A methionine offers an exposed hydrophobic surface at one end of this site on the kinesin light chain of Agaricineae, with a tryptophan and a glutamate toward the other. All structures and binding effects described here were computed, not measured.

Target sequence: MTPSVVDGLALVYFEHGRWKEAEALQVVVVEKRKQLLGDDHPDTLKSMGNLANTYSDQGKSKEAEALQVVVVEKRKQLLGDDHPDTLKSMDNLAVAYSKQRRWKEAEALQVVVVEKTKQLLGDDHPDTLKSMGNLAITYSNQGKWKEAEALQVVVVEKMKQAAR

Starting minibinder, 66 residues: MVKFSKEEINEILFMLARVPILLYKKRKDDDEDSEKYKKRFKEVEELFTDEEFQKFFKRVYDEIFN

Modelled complex:
């Protein structure tokens, strides 16, 4: 199987909560892509991010953080601070912090991601709304209910408009 | 004009459903806030079009708020 087909199967396992099976496939994909494409190739970084998300859902939050820090730094170097893929990896790093109950560190990243995603993609873009949802969850976990509600009201209204 | 994939819609709705649950757990002793968070959860539940997700979130509502 090609790395792309194996990566697709791993995503199916991931979406069904079969994280150990996803991890086993994703480790192979990461290693093969490093060998074939190099450590800095966008596809290598994408598979590292996928593996990090699988680690995060298994409760291996420090392993997830370690991989996501590398992905964020490499994407900043290769694509720039404002690139959508850089911002997505920053959001994923924030998730790793949230899983470790490091709410303030997650919030610091997520505030930046929301602001830059709005500027780049617009207030109605799915990626903007996802970043706002993640920040609302982080505010909720901190007990910042007014901030969480303000974000949720906006995103719910946008989702109602999208459904029509 | 921005279009949402079915997967993007579901992902955002799953995130939105978590907010009222988390806030309810932290503020459930306040009757006015409890009814507000129940209502906000129902708003999100009604946006799902997938029958299996609707059934899942109906069970979640009964477990959390009832």
């Amino acid at each position: 199987m090609t790395p792309s087909v194996v990566d697709g199967l791993a995503l199916v396992y991931f979406e069904h909560g079969r994280w150990k099976e996803a991890e086993a496939l994703q480790v192979v994909v990461v290693e093969k892509r490093k060998q074939l494409l190099g450590d800095d190739h966008p596809d290598t970084l994408k598979s590292m991010g996928n593996l990090a998300n699988t680690y995060s859902d298994q409760g291996k939050s420090k392993e997830a953080e370690a991989l996501q820090v590398v992905v964020v730094e490499k994407r900043k170097q290769l694509l720039g601070d404002d690139h959508p893929d850089t911002l997505k990896s920053m959001d994923n790093l924030a998730v790793a912090y949230s899983k470790q109950r490091r709410w303030k560190e997650a919030e610091a990243l997520q505030v930046v991601v929301v602001e830059k995603t709005k500027q780049l993609l617009g207030d109605d873009h799915p990626d903007t709304l996802k970043s706002m949802g993640n920040l609302a969850i982080t505010y909720s976990n901190q007990g910042k209910w007014k901030e969480a509600e303000a974000l949720q009201v906006v995103v719910v209204e946008k989702m109602k408009q999208a459904a029509r | 004009m921005v279009k949402f994939s079915k997967e993007e819609i579901n992902e955002i709705l799953f995130m939105l459903a978590r907010v009222p649950i988390l806030l309810y757990k932290k503020r459930k002793d306040d009757d006015e806030d409890s009814e507000k968070y129940k209502k906000r959860f129902k708003e999100v539940e009604e946006l799902f079009t997938d029958e299996e997700f609707q059934k899942f979130f109906k069970r979640v509502y009964d477990e959390i708020f009832n």

The binder's first helix ran from target P126 and M159, past I137 and Q152, to W145, while its second helix reached target E149 and K160. Each candidate changed binder residues in the template, the best design up to that point, and was compared with it.

## Candidate 1

V2->Y + M15->F changed a loop valine lying against target P126 and a first-helix methionine touching target K130, G133, N134 and I137. All told, the variant was predicted to bind far more weakly. No reliable pose emerged, so crowding by either aromatic ring remained only a possibility.

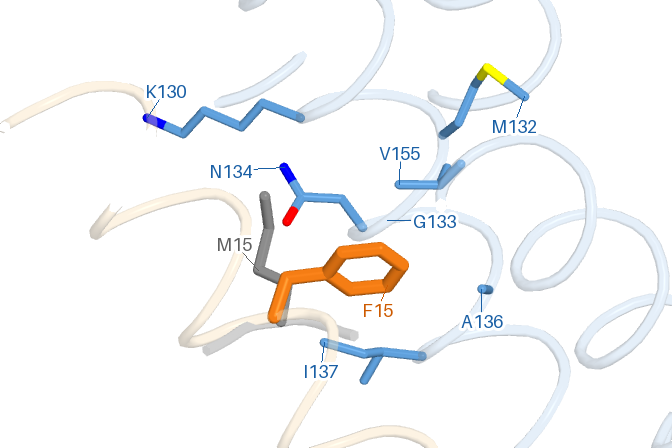
M15->F near target K130, G133, N134 and I137, with the old side chain gray, the new one orange and target residues blue. Only one of the repeated predictions is pictured each time, with dashes for its possible hydrogen bonds; the text goes by what most predictions agree on, which may be fewer bonds.

## Candidate 2

I12->D + R40->Q replaced an isoleucine packed against target K130 and M159 and a second-helix arginine that grazed target E149, Q152 and V153. The pair was expected to weaken the complex greatly. The binder could not be placed with confidence; burying a carboxylate beside methionine was a plausible cost, although the lost arginine may have contributed.

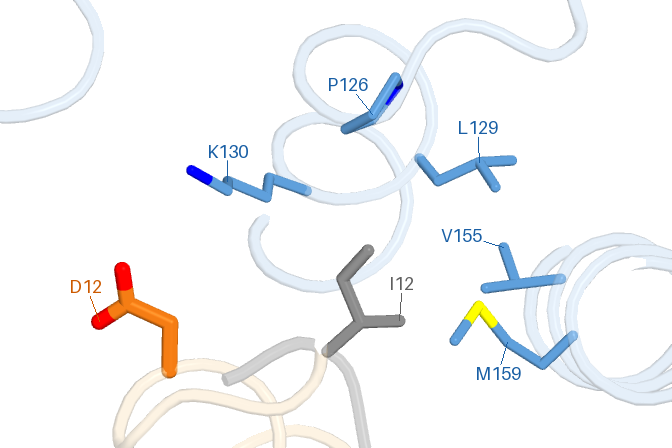
I12->D laid onto the template's pose, near target L129, K130 and M159.

## Candidate 3

E43->K + V44->I altered two second-helix residues, the first brushing target V156 and K160, the second target Q152 and V156. Predicted affinity sank far below the template's. There was no dependable pose, but the new lysine may have repelled target K160.

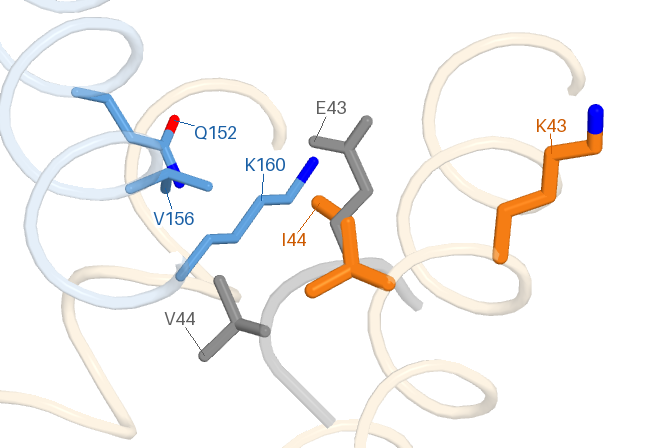
E43->K + V44->I laid onto the template's pose, beside target Q152, V156 and K160.

## Candidate 4

M15->R + R18->Q exchanged the methionine over target K130, G133, N134 and I137 and the arginine a turn along, which touched target I137. Against the target, the variant performed far better in prediction and became the template.

Binder R15 kept the methionine's contacts and added a hydrogen bond to target N134, while binder Q18 still met I137. Binder I12 gained target P126 and L129; binder E8 and E11 stopped packing against K130, and binder K26 lost its hydrogen bond to the N141 backbone. Arginine probably suited position 15 by combining a long aliphatic stem with a polar tip, though neither change was tested alone.

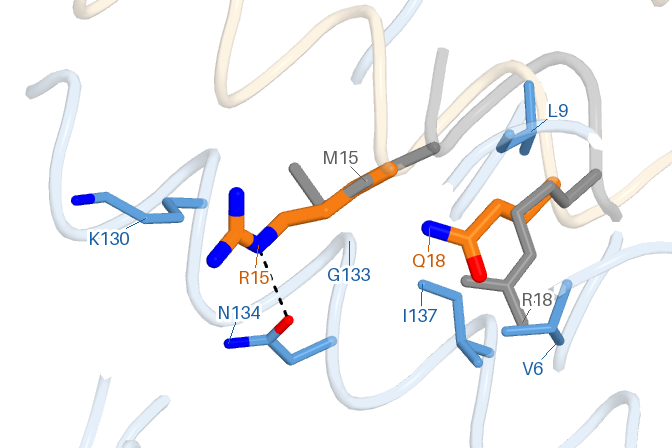
M15->R + R18->Q with target K130, G133, N134 and I137.

## Candidate 5

I21->Y + Y37->F changed a first-helix isoleucine without lasting target contact and a second-helix tyrosine that lay against target E149 and hydrogen-bonded to it. Modelled binding dropped sharply, leaving no trustworthy pose. Phenylalanine lacks the hydroxyl for that bond, and a ring at position 21 might also have disturbed the binder's fold.

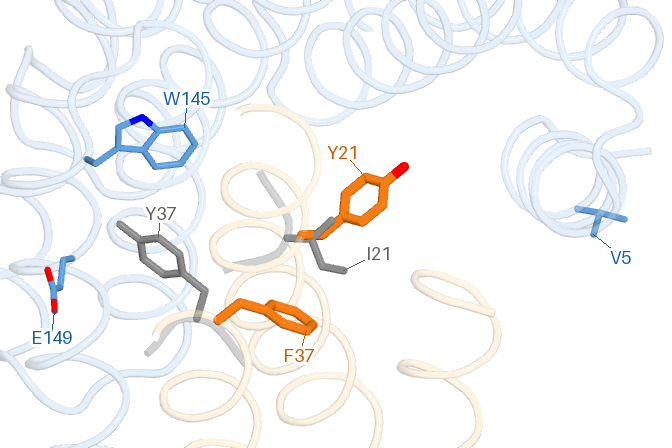
I21->Y + Y37->F with target V5, W145 and E149.

## Candidate 6

I12->V + F56->Y shortened the isoleucine contacting target P126, L129, K130 and M159 and added a hydroxyl to a third-helix ring with no regular target partner. The variant was predicted to roughly match the template and was not adopted. Binder V12 kept all those contacts except P126, and binder Y56 reached target L9. A smaller hydrophobic residue apparently sufficed at position 12.

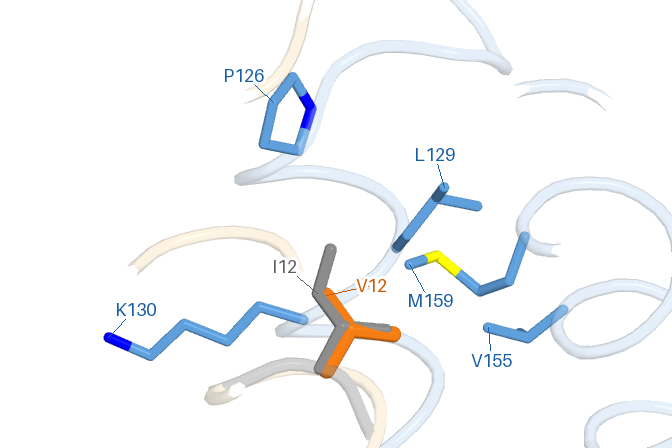
I12->V among target P126, L129, K130 and M159.

## Candidate 7

V19->T + L22->N made two first-helix residues polar: the valine touching target A136, I137 and Q152, and the leucine on target S140. All told, computed binding was about the same, and the template stayed.

Binder T19 retained Q152 and hydrogen-bonded to the target I137 backbone, while binder N22 bonded to target S140 and N141. Binder K26 regained its backbone bond and R40 met target E149, but R15 lost packing against target N134. The new hydrogen bonds perhaps only repaid the cost of stripping water from polar groups.

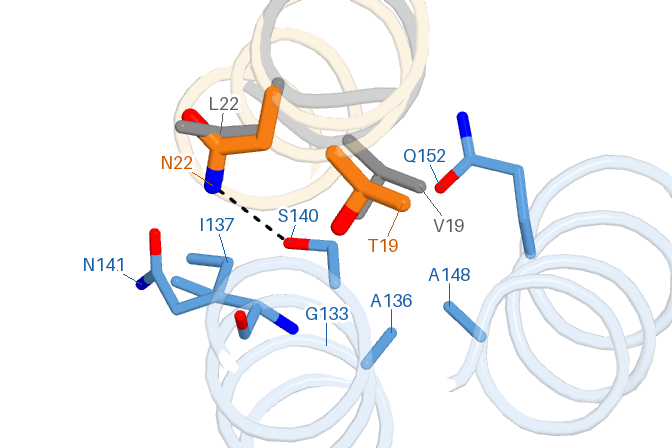
V19->T + L22->N with target I137, S140, N141 and Q152.

## Candidate 8

V19->Q + I21->F enlarged both the valine facing target A136, I137 and Q152 and the isoleucine that had no steady partner. The changes were expected to weaken the complex severely. No pose was reliable. Glutamine may have been too long for a space that accepted threonine, or the ring at position 21 may have been responsible.

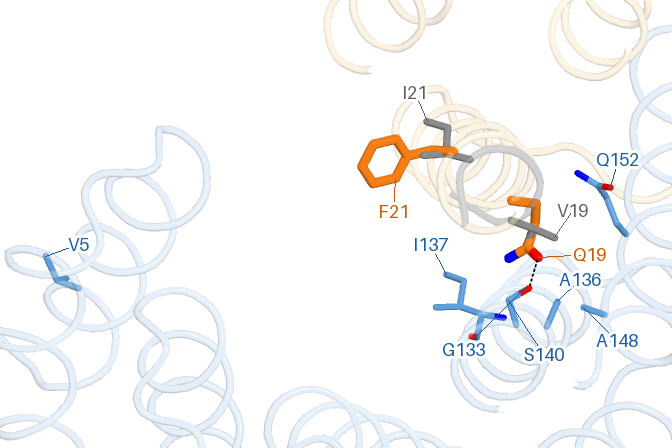
V19->Q + I21->F near target A136, I137, A148 and Q152.

## Candidate 9

L16->Y + F53->W replaced a first-helix leucine, which touched target Q152, V155 and V156 and bonded to Q152 through its backbone, and a third-helix phenylalanine without persistent target contact. Predicted affinity fell far below the template's. The complex was too uncertain to interpret, but extra bulk could have crowded either the interface or the binder's core.

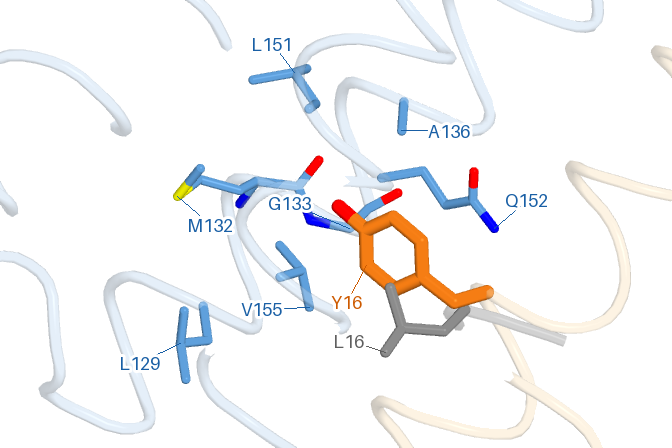
L16->Y near target L129, A136, Q152 and V155.

## Candidate 10

V2->A + E11->L trimmed the valine on target P126 and replaced a first-helix glutamate salt-bridged to target K130. The modelled variant performed far worse than the template. Neither new residue held a steady contact, and binder R15 lost its packing against target G133 and N134. Losing the charge pair, the loop contact or both probably loosened this end of the interface.

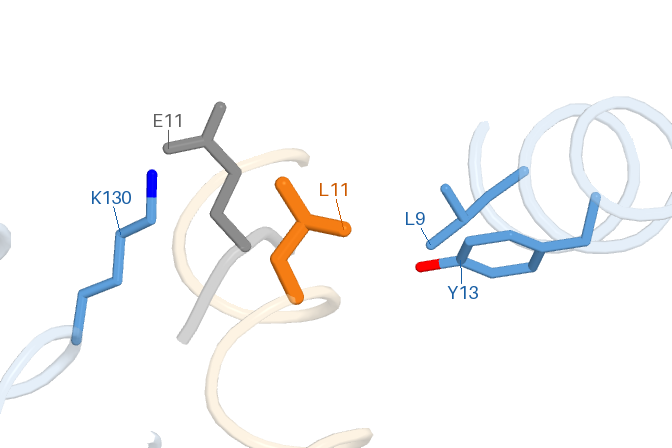
E11->L with target L9, Y13 and K130.

## Candidate 11

V44->I + F56->Y enlarged the valine that skimmed target Q152 and V156 and hydroxylated the unengaged third-helix phenylalanine. Computed binding held about steady, and the template was retained.

Binder I44 rested on target V156, and binder Y56 touched target L9 and bonded to the target V5 backbone. Binder V2, R40 and E43 gained target D124, Q152 and V156, respectively, yet the extra contacts brought no evident benefit. Tolerance of I44 here suggested that E43->K had been the liability in candidate 3.

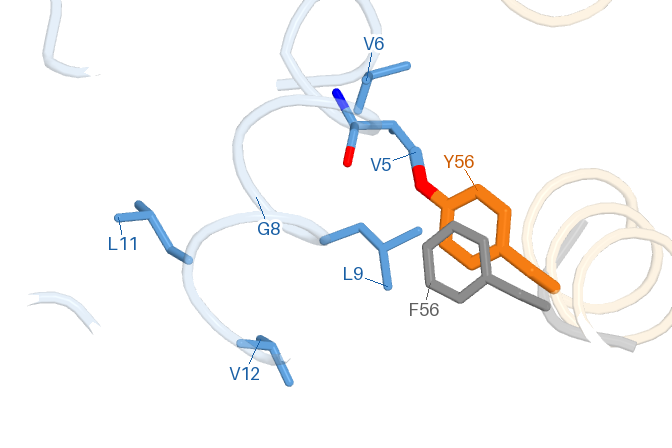
F56->Y beside target V5, L9 and V12.

## Candidate 12

V19->K + L22->Y put larger residues in place of the valine on target A136, I137 and Q152 and the leucine on target S140. The template was predicted to remain much the better binder. No credible pose was found. Lysine, like glutamine, may have overfilled position 19, although the tyrosine could not be excluded as a cause.

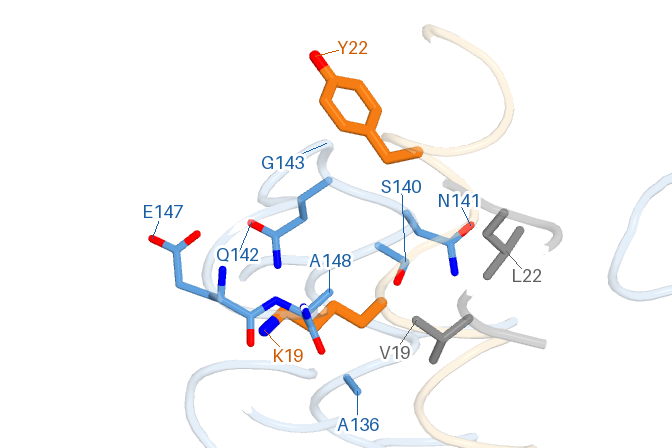
V19->K + L22->Y laid onto the template's pose, near target A136, S140, N141 and A148.

## Candidate 13

L13->I + I21->N altered a first-helix leucine against target M159 and the isoleucine with no lasting target contact. All told, the variant was predicted to bind far more weakly, with no settled pose. Every replacement at position 21 had accompanied a large loss, hinting at a structural role, but each had come with a second change.

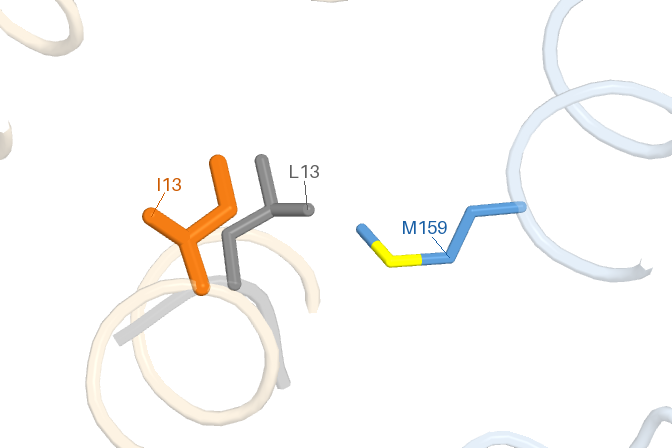
L13->I beside target M159.

## Candidate 14

L16->A + F57->Y cut back the leucine on target Q152, V155 and V156 and changed a third-helix phenylalanine lacking steady target contact. The pair was expected to strengthen the complex and was carried forward.

Binder A16 kept only the backbone hydrogen bond to target Q152, and Y57 found no regular partner. Binder V19 gained target A148, however, and binder R40 gained target V153. Alanine favors helices and may have let this one settle closer, consistent with the loss seen with tyrosine here, though its effect was not separated from that of Y57.

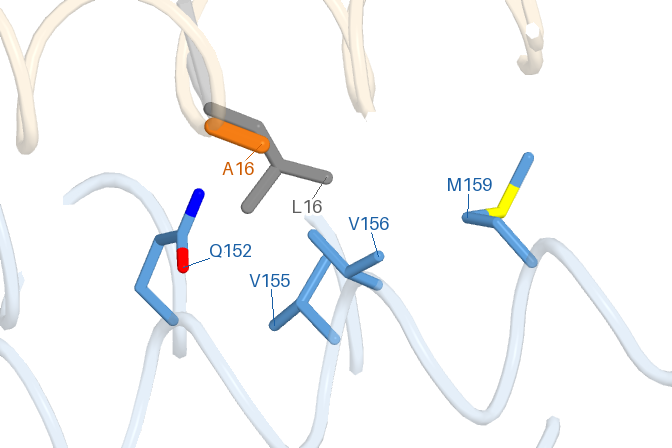
L16->A with target Q152, V155, V156 and M159.

## Candidate 15

F4->V + L22->E shrank a loop phenylalanine nestled among target P126, L129, M159 and A162 and put a charge in place of the leucine on target S140. Predicted affinity sank far below the template's. With no dependable pose, the cause was uncertain: valine probably could not span the hydrophobic patch, and glutamate may have been costly to bury.

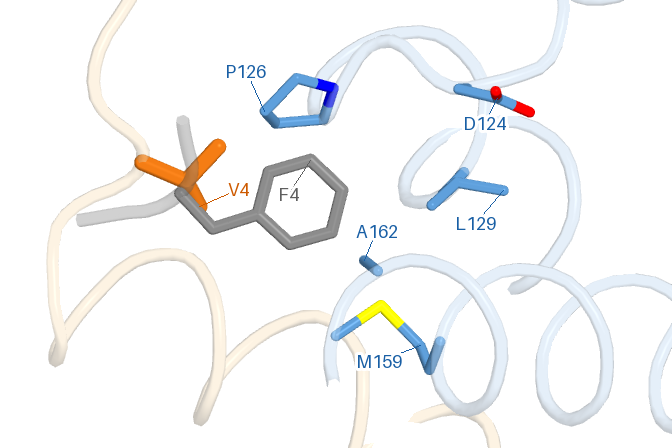
F4->V near target P126, L129, M159 and A162.

## Candidate 16

M1->S + F56->Y changed the binder's first residue and a third-helix ring, neither in steady contact with the target. The variant performed better in prediction and became the template. Binder S1 only grazed target R164 and Y56 had no lasting partner, so contacts did not explain the gain. F56->Y had appeared in two neutral pairs, which pointed tentatively to the serine or to the altered template.

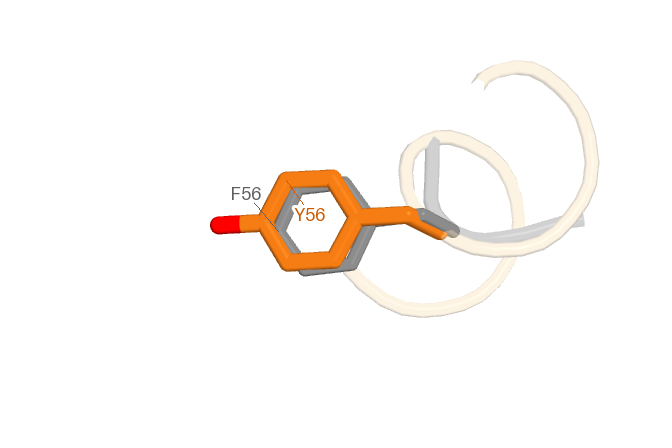
F56->Y, with no target residue near enough to be drawn.

## Candidate 17

E8->Y + V19->R replaced a first-helix glutamate on target P126 and the valine now surrounded by target A136, I137, A148 and Q152. Modelled binding dropped steeply, and the binder had no reliable placement. Another long side chain at position 19 was the likelier cause, though the tyrosine may have added to it.

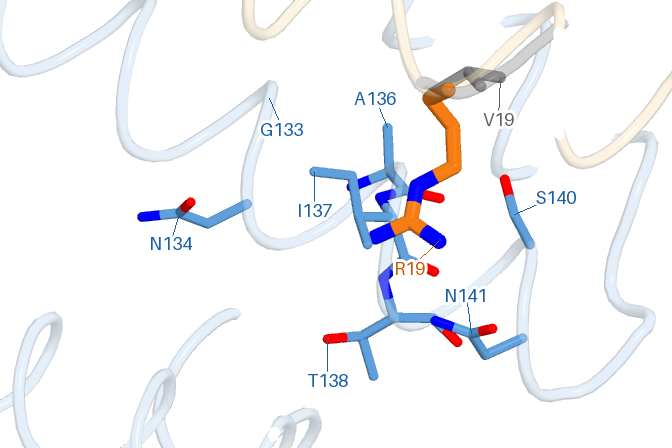
V19->R laid onto the template's pose, near target A136, I137 and S140.

## Candidate 18

V19->T + L22->N returned on the newer template, where the valine touched target A136, I137, A148 and Q152 and the leucine touched S140. The variant was predicted to roughly match the template and was not kept.

Binder T19 packed against target A136, A148 and Q152 and bonded to the I137 backbone. Binder N22 bonded to target S140 and N141, while binder L23 lost target E149. Preserving size again seemed to matter more than adding hydrogen bonds.

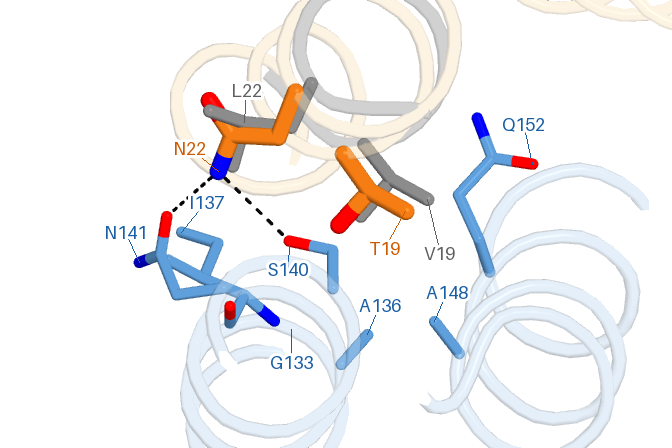
V19->T + L22->N with target A136, I137, S140, N141 and A148.

## The resulting design

Candidate 16 was the best overall, carrying M1->S + M15->R + L16->A + R18->Q + F56->Y + F57->Y. It was predicted to bind far better than the starting design, through a confidently modelled interface.

Final sequence: SVKFSKEEINEILFRAAQVPILLYKKRKDDDEDSEKYKKRFKEVEELFTDEEFQKYYKRVYDEIFN

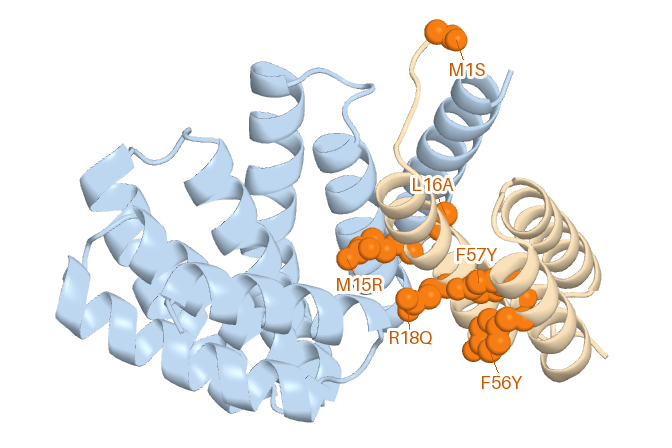
The whole final complex, with the target pale blue, the binder pale orange and side chains that differ from the start as orange spheres.

The predictions favored hydrophobic cover for the target patch around P126, L129 and M159, supplied by binder F4, I9, I12 and L13. Mid-helix, they favored arginine at binder position 15 reaching target N134, together with glutamine at 18, alanine at 16 beside target Q152, and a compact valine or threonine at 19. Leucine or asparagine served at position 22, and binder L23 and R27 covered target W145. Complementary polar groups completed the interface: binder E11 with target K130, binder K36, Y37 and R40 with target E149, and binder E43 with target K160.

Because changes came in pairs, the liabilities were inferred. The predictions argued against long side chains at binder position 19, aromatic rings at 15 or 16, a carboxylate at 12, shrinking F4, replacing V2 or I21, and removing the polar partners of target K130, E149 and K160.